User: The target is an XRE family transcriptional regulator from Bacillota.

Target sequence: MKTSDMIKELCNKKNISVSELARRIGQTPQNFGKKLKRDTVTLEELKLIADVMEVTFEQSFIFPDGEQIKTSNE

Starting antibody Fv, numbered sequentially along each chain: VH: QVQLVQSGAEVKKPGASVKVSCKASGYTFTYYFIHWVRQAPGQGLEWMGWIMIINGNTNYAQKVQGRVTMTADTSTSTAYMDLRSLRSDDTAVYYCARAVNTSRLDVWGQGTTVTVSS VL: DIVMTQTPLSLSVTPGQPASISCKSSQSLEDDEGNQDLYWYLQKPGQPPQLLIYEASNRFSGVPDRFSGSGSGTDFTLKISRVEAEDVGIYYCMQGFQSPNTFGQGTKVEIK

A model of the two together, with the target as the first chain:
């Protein structure tokens, strides 16, 4: 599942349009739409999206023994 | 109740600076933008820019780019607009307004009159 | 910059009669999802502006249903079905489609 697909599904579950999400993160709908098409949404933007949508985003490397190196918006 | 309370009127000379404060209450300050909009005497509304409180990112109207700085202090729930190198055509009422996004200005402060005269 | 043009600039209305204000933008305000990034504000005498309509047609919370917004693309209308004394003030449209946000010149509504 691409990052853009996750963002669109989040918008659907929160009943907020992609255009409205763009405006909530300080971007134009056109510019954000380009980022989604190109799959160029940054980690910093993903954390901001999580904050404004009141959800948790996390990303991790998981070692075979279960140790993790992770980042989140929390 | 949601409220924005601005600092008092200012009289300035050309070349000076002014810093207007906007104290927010009744809502979670960091969840919203603060926009600044000004209105010259007898004129319409002119958008100056916004600050996204959660991260401090700003966007300024090109007309004031280079002369304006918008900041916020989350510990006091207060936004600030600092306008430098004042000219007589900066005489206006300055409003702060809360918005959930870049466009929907749903709660406005009472306005701060700034007069720039020699 | 997107130019917003309001007509008329002044409107004198008998109480209880309808009023209509036009707002035209220099380019389309429709986004890729069909939303119209057009807003209406009222500035009553001696007061800051207040939000009436967002995204062309949605009434903001607490706004009476005699106010309605319509239109798409470049042509938008605010209607007041029956003007009341408390509706006196200056009405502004604003585009949120691109930076800088820009307002129309305003339409002054008075009671005659």
């Amino acid at each position: 599942m691409k990052t853009s697909d996750m963002i669109k599904e989040l918008c659907n579950k929160k009943n907020i349009s992609v255009s409205e999400l763009a405006r909530r993160i300080g971007q134009t709908p056109q510019n954000f739409g380009k980022k989604l098409k190109r799959d160029t949404v940054t980690l910093e933007e993903l954390k901001l999206i999580a904050d404004v949508m009141e959800v948790t985003f996390e990303q991790s490397f998981i070692f075979p023994d279960g140790e993790q190196i992770k980042t989140s918006n929390e | 109740q949601v409220q924005l309370v601005q600092s008092g009127a200012e009289v300035k000379k050309p070349g000076a600076s002014v810093k207007v404060s906007c104290k927010a209450s009744g809502y979670t300050f960091t969840y919203y933008f603060i926009h600044w909009v000004r209105q010259a005497p007898g004129q319409g509304l002119e958008w100056m820019g916004w600050i996204m409180i959660i991260n401090g990112n700003t966007n300024y109207a090109q007309k004031v780019q280079g002369r304006v700085t918008m900041t916020a202090d989350t510990s006091t729930s207060t936004a600030y607009m600092d306008l430098r190198s004042l000219r007589s055509d900066d005489t206006a009422v300055y409003y702060c307004a809360r918005a959930v996004n870049t466009s929907r200005l749903d709660v406005w402060g009472q306005g701060t009159t700034v007069t720039v005269s020699s | 910059d997107i130019v917003m043009t309001q007509t008329p600039l002044s409107l004198s209305v008998t109480p209880g009669q309808p009023a209509s204000i036009s707002c035209k933008s220099s380019q389309s305000l429709e986004d890729d999802e069909g939303n119209q990034d057009l807003y209406w504000y009222l500035q009553k005498p001696g007061q800051p502006p207040q939000l009436l309509i967002y995204e062309a047609s949605n009434r903001f919370s607490g706004v009476p249903d005699r106010f309605s917004g319509s239109g798409s693309g470049t042509d938008f209308t605010l209607k007041i079905s029956r003007v009341e004394a408390e509706d006196v003030g200056i009405y502004y449209c604003m585009q949120g489609f691109q930076s800088p946000n820009t307002f129309g010149q305003g339409t002054k509504v008075e009671i005659k």

Every structure and outcome here is a computed prediction, not a laboratory measurement.

What would you expect from heavy-chain N101E?

Expert: Expect roughly unchanged binding, so the start remains the working design. In CDR-H3, N101 hydrogen-bonds to target E20 and rests against target R23 and R24. Glutamate instead puts a negative charge beside E20. The antibody also docks differently, which may offset the repulsion.

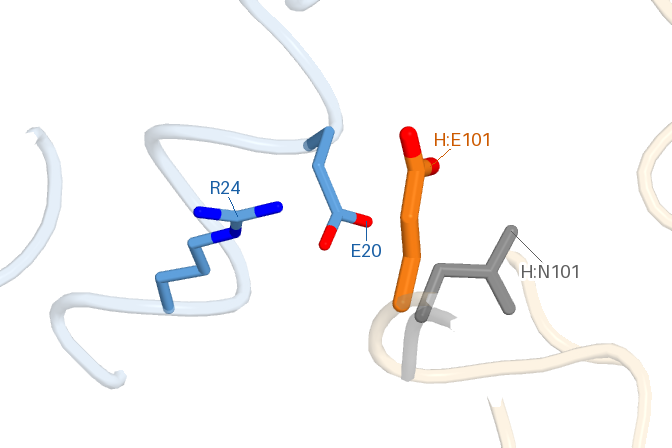
Heavy-chain N101E near target E20 and R24 (blue), with the old binder overlaid on the new pose, the old side chain gray and the new one orange. Here and below, any dashes link polar atoms that lie close in one sampled model; the text counts only contacts that most of the models share.

User: Does heavy-chain V100I/light-chain E33D compromise binding?

Expert: No, it is a predicted improvement and becomes the working design. Heavy-chain I100 touches target R24, as valine does. In CDR-L1, the shorter D33 keeps the hydrogen bonds to target S19 but gives up target V18, while light-chain D31 trades its hydrogen bond to S19 for simple contact. The fit may be snugger, but neither substitution can be credited alone.

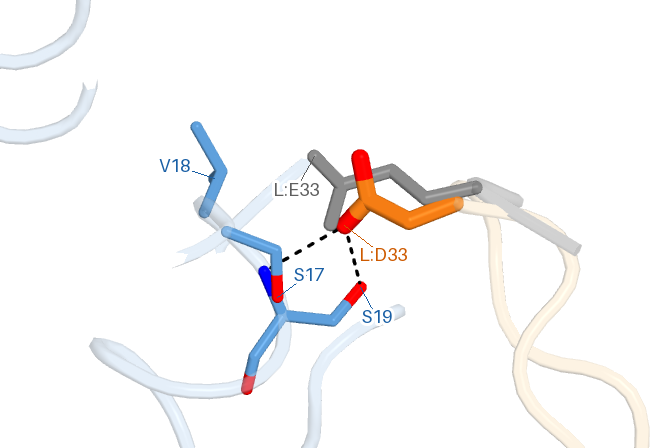
Light-chain E33D beside target S17, V18 and S19.

User: Does heavy-chain F33P improve on the working design?

Expert: No, predicted binding declines sharply. In CDR-H1, F33 lies against target R24 and G26, and with proline no reliable binding arrangement emerges. Losing the aromatic surface probably matters, and proline may also distort the backbone.

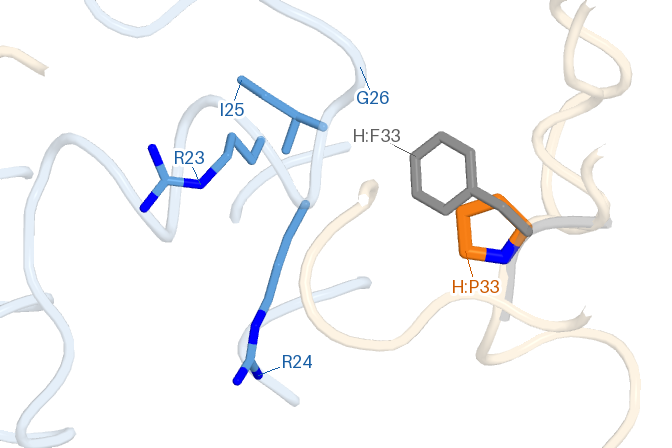
Heavy-chain F33P overlaid on the earlier pose, near target R23 through G26.

User: Is the heavy-chain N101R mutant worth pursuing?

Expert: No, it is predicted to bind far worse. Asparagine fits among target E20, R23 and R24, whereas the arginine mutant cannot be placed with confidence. Although arginine could pair with E20, its bulk and charge may be unwelcome beside two target arginines.

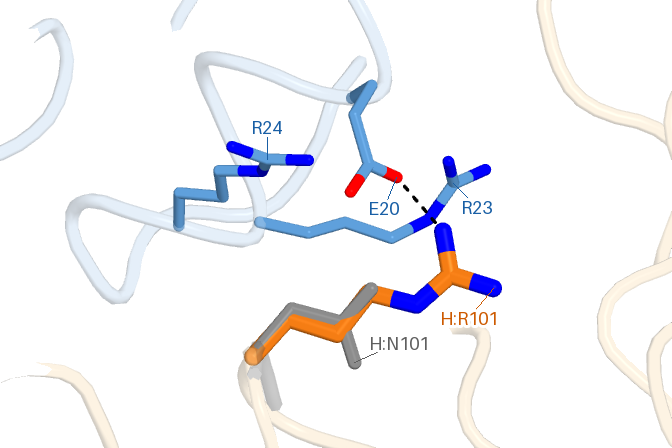
Heavy-chain N101R with target E20, R23 and R24.

User: Any binding benefit from heavy-chain F33E?

Expert: None, it is a large predicted liability. The ring covering target R24 and G26 is gone, and the docking becomes uncertain. An acid might seem a natural partner for R24, but this spot appears to need nonpolar packing.

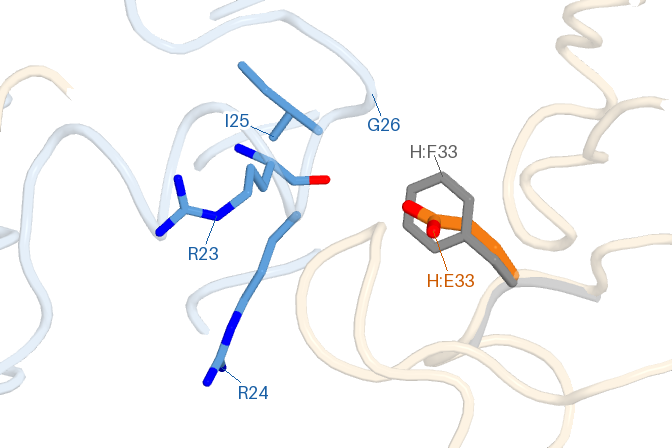
Heavy-chain F33E overlaid on the earlier pose, near target R23 through G26.

User: What would you expect from heavy-chain M52S?

Expert: Expect weaker binding. In CDR-H2, M52 reaches the hydrophobic target residues I25 and L48, while serine makes no lasting contact. Heavy-chain I54 shifts from target D51 to L48, apparently without making up for the long, nonpolar methionine.

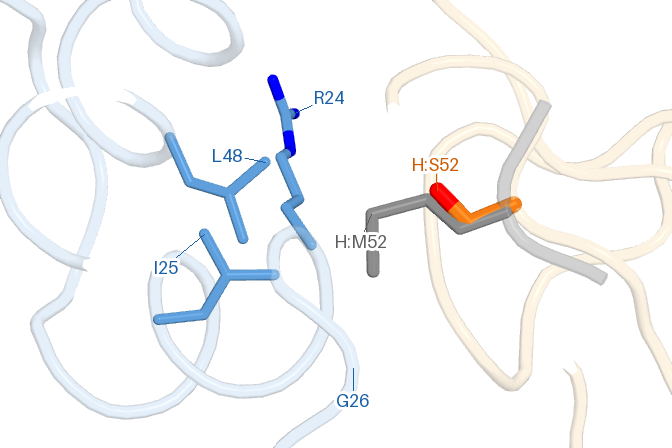
Heavy-chain M52S with target R24, I25, G26 and L48.

User: Does heavy-chain F33Y compromise binding?

Expert: Yes, modelled binding is weaker. Tyrosine still touches target R24 and adds hydrogen bonds to the target backbone at R23, R24 and G26, but loses the packing against G26. Those bonds may not repay the cost of stripping water from the hydroxyl and making room for it.

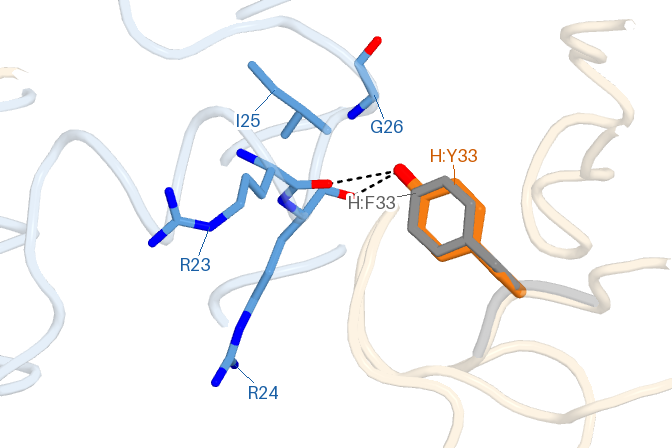
Heavy-chain F33Y beside target R23 through G26.

User: Does heavy-chain I100L improve on the working design?

Expert: No, predicted binding declines, so I100 stays. Isoleucine sits against target R24, which leucine only grazes, and light-chain E55 in CDR-L2 loses its salt bridge to target R23. Valine and isoleucine both branch next to the backbone, a shape that may position CDR-H3 better.

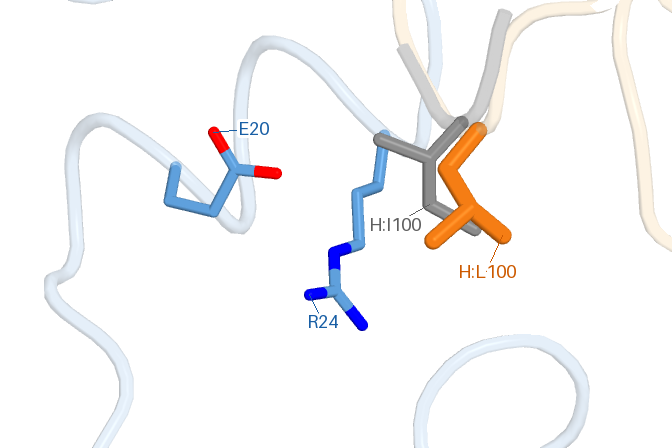
Heavy-chain I100L with target E20 and R24.

User: Is the light-chain D32P mutant worth pursuing?

Expert: Yes, it is predicted to bind far better and becomes the working design. In CDR-L1, D32 only brushes target S19 and P29, whereas proline settles against P29. A nonpolar side chain probably suits that target ring better than a charge with no partner.

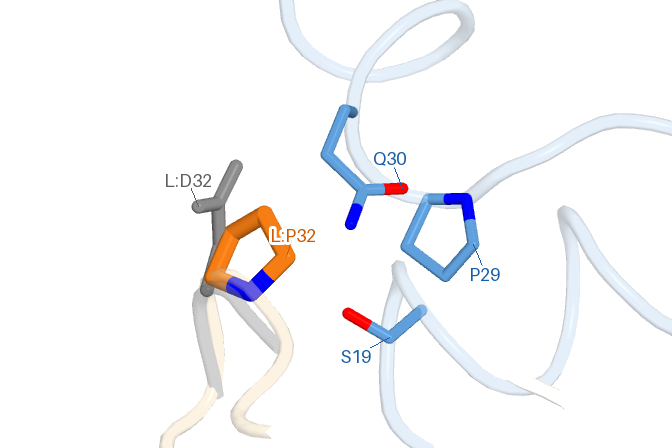
Light-chain D32P beside target S19, P29 and Q30.

User: Any binding benefit from heavy-chain R104G/light-chain D33N?

Expert: None, predicted binding is much worse. Neither arginine nor glycine at heavy-chain 104 steadily touches the target, and light-chain N33 keeps aspartate's contacts with target S17 and S19, so the contacts do not explain the drop. Glycine might loosen CDR-H3, or the lost charges might matter, but the two substitutions cannot be separated.

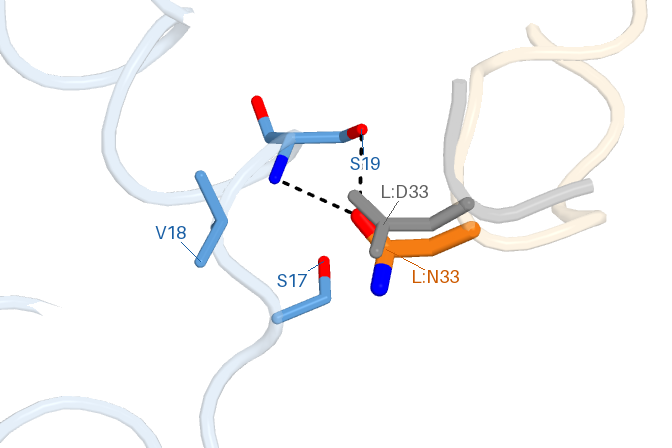
Light-chain D33N with target S17, V18 and S19.

User: What would you expect from light-chain F97Q?

Expert: Expect about the same binding, so F97 is retained. This CDR-L3 ring leans on target Q30, while glutamine merely skims target T28 and Q30. Heavy-chain T102 gains packing against target R23. Either that compensates, or the ring contributes little.

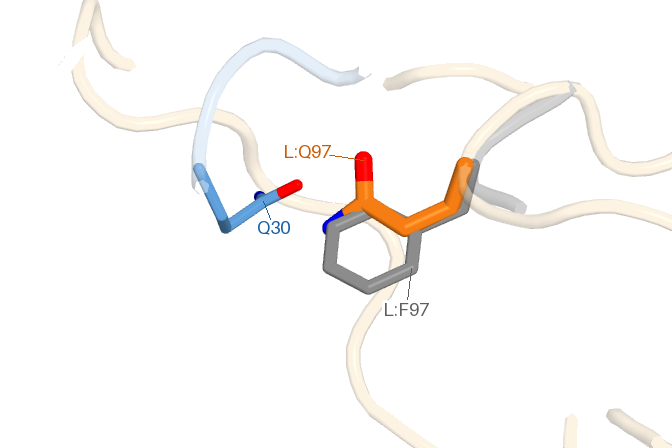
Light-chain F97Q beside target Q30.

User: Does light-chain D37W compromise binding?

Expert: Yes, it is predicted to weaken it. In CDR-L1, D37 forms a salt bridge with target R23. Tryptophan touches target E20 and R23, but that bridge disappears, along with those from light-chain D31 and E55, and light-chain F97 leaves target Q30. New hydrogen bonds link the light-chain G96 and F97 backbones to R23, and light-chain D31 to target S19. They seem a poor exchange for acids surrounding a positive charge.

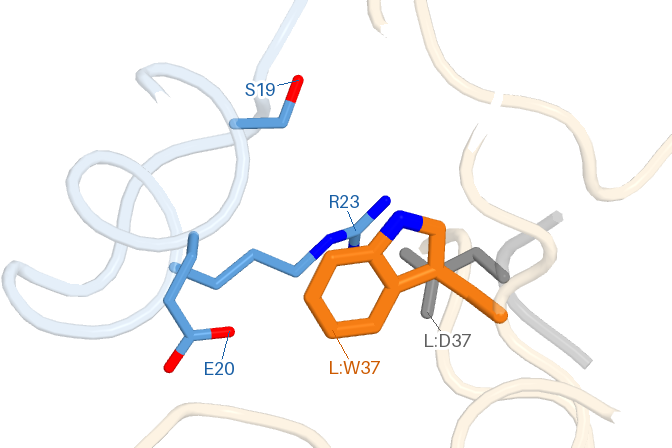
Light-chain D37W with target S19, E20 and R23.

User: Does light-chain P32I improve on the working design?

Expert: No, predicted binding is on a par, and proline stays. Isoleucine also rests against target P29, and light-chain D31 regains its hydrogen bond to target S19. The tie suggests that nonpolar contact matters more here than proline's rigidity.

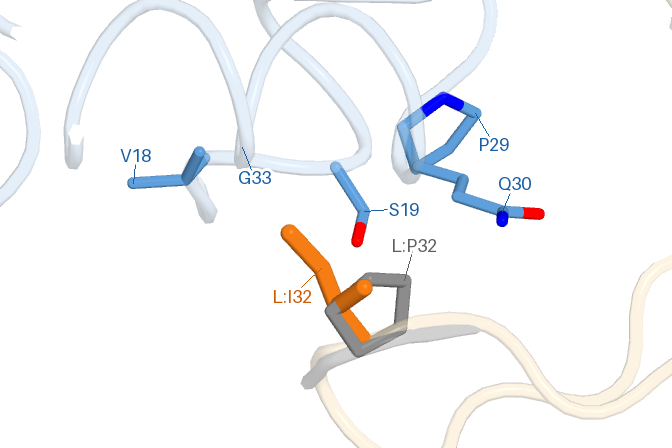
Light-chain P32I near target S19, P29 and Q30.

User: Is heavy-chain N101F/light-chain N35Y worth pursuing?

Expert: No, it is expected to bind far worse. Heavy-chain N101 hydrogen-bonds to target E20, while light-chain N35 in CDR-L1 hardly reaches target S17 and R23. With both made aromatic, no dependable complex is predicted. Crowding at heavy-chain 101 would fit the arginine result, but either substitution could be responsible.

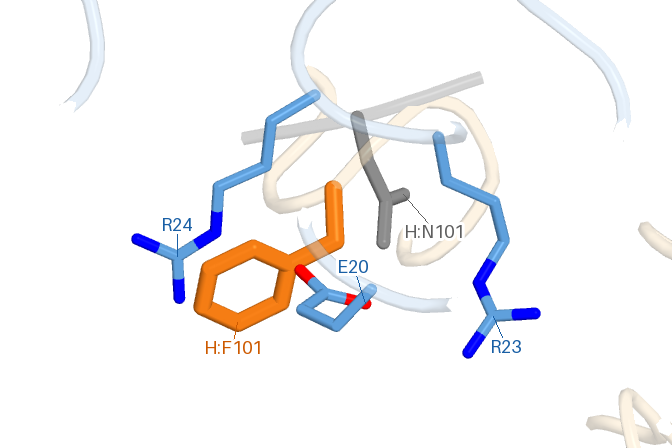
Heavy-chain N101F overlaid on the earlier pose, near target E20, R23 and R24.

User: Any binding benefit from heavy-chain Y31S?

Expert: Yes, a predicted benefit, and it joins the working design. In CDR-H1, Y31 makes only glancing contact with target E54, and serine has no steady partner. Removing a bulky, little-used ring may help, though the contacts offer no clear explanation.

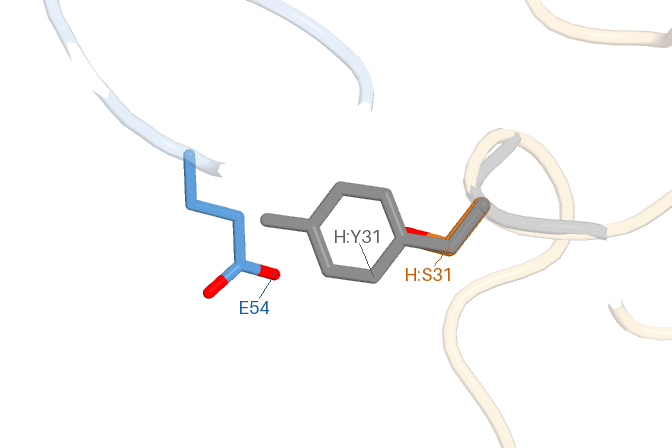
Heavy-chain Y31S near target E54.

User: Which design is best overall?

Expert: The one carrying heavy-chain Y31S/V100I and light-chain D32P/E33D. It is predicted to bind far better than the start, with a confidently modelled interface.

Its sequence: VH: QVQLVQSGAEVKKPGASVKVSCKASGYTFTSYFIHWVRQAPGQGLEWMGWIMIINGNTNYAQKVQGRVTMTADTSTSTAYMDLRSLRSDDTAVYYCARAINTSRLDVWGQGTTVTVSS VL: DIVMTQTPLSLSVTPGQPASISCKSSQSLEDPDGNQDLYWYLQKPGQPPQLLIYEASNRFSGVPDRFSGSGSGTDFTLKISRVEAEDVGIYYCMQGFQSPNTFGQGTKVEIK

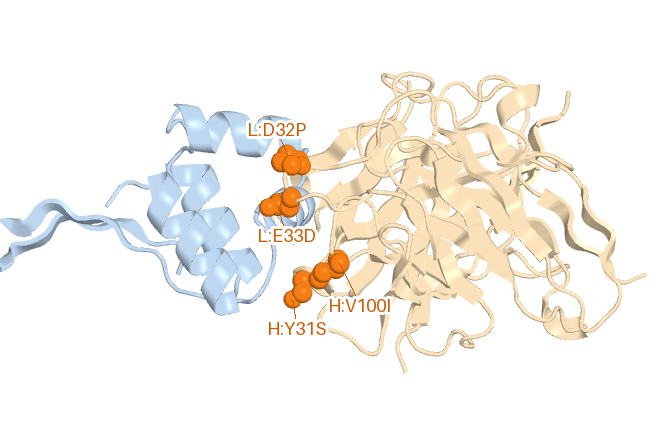
The final complex, with the target pale blue, the binder pale orange and side chains that differ from the start as orange spheres.

User: What does this target want from a binder?

Expert: The predictions favor nonpolar heavy-chain packing around target R24, I25, G26 and L48. That means phenylalanine at 33, a long hydrophobe such as methionine at 52, and isoleucine over leucine at 100. Heavy-chain 101 suits a modest polar residue such as asparagine, with glutamate tolerated in a different pose. Heavy-chain W50, I54 and T102 also make contact, though their alternatives are untested.

On the light chain, they favor acids at 31, 37 and 55 around target R23, and proline or isoleucine at 32 against target P29. Light-chain D33 supplies hydrogen bonds to target S19, though its separate effect is unknown. Light-chain 97 accepts phenylalanine or glutamine, and heavy-chain 31 does better with serine than tyrosine.

They disfavor proline, acid or even an added hydroxyl at heavy-chain 33, serine at heavy-chain 52, arginine and possibly other bulky residues at heavy-chain 101, and trading the salt bridges to target R23 for aromatic bulk.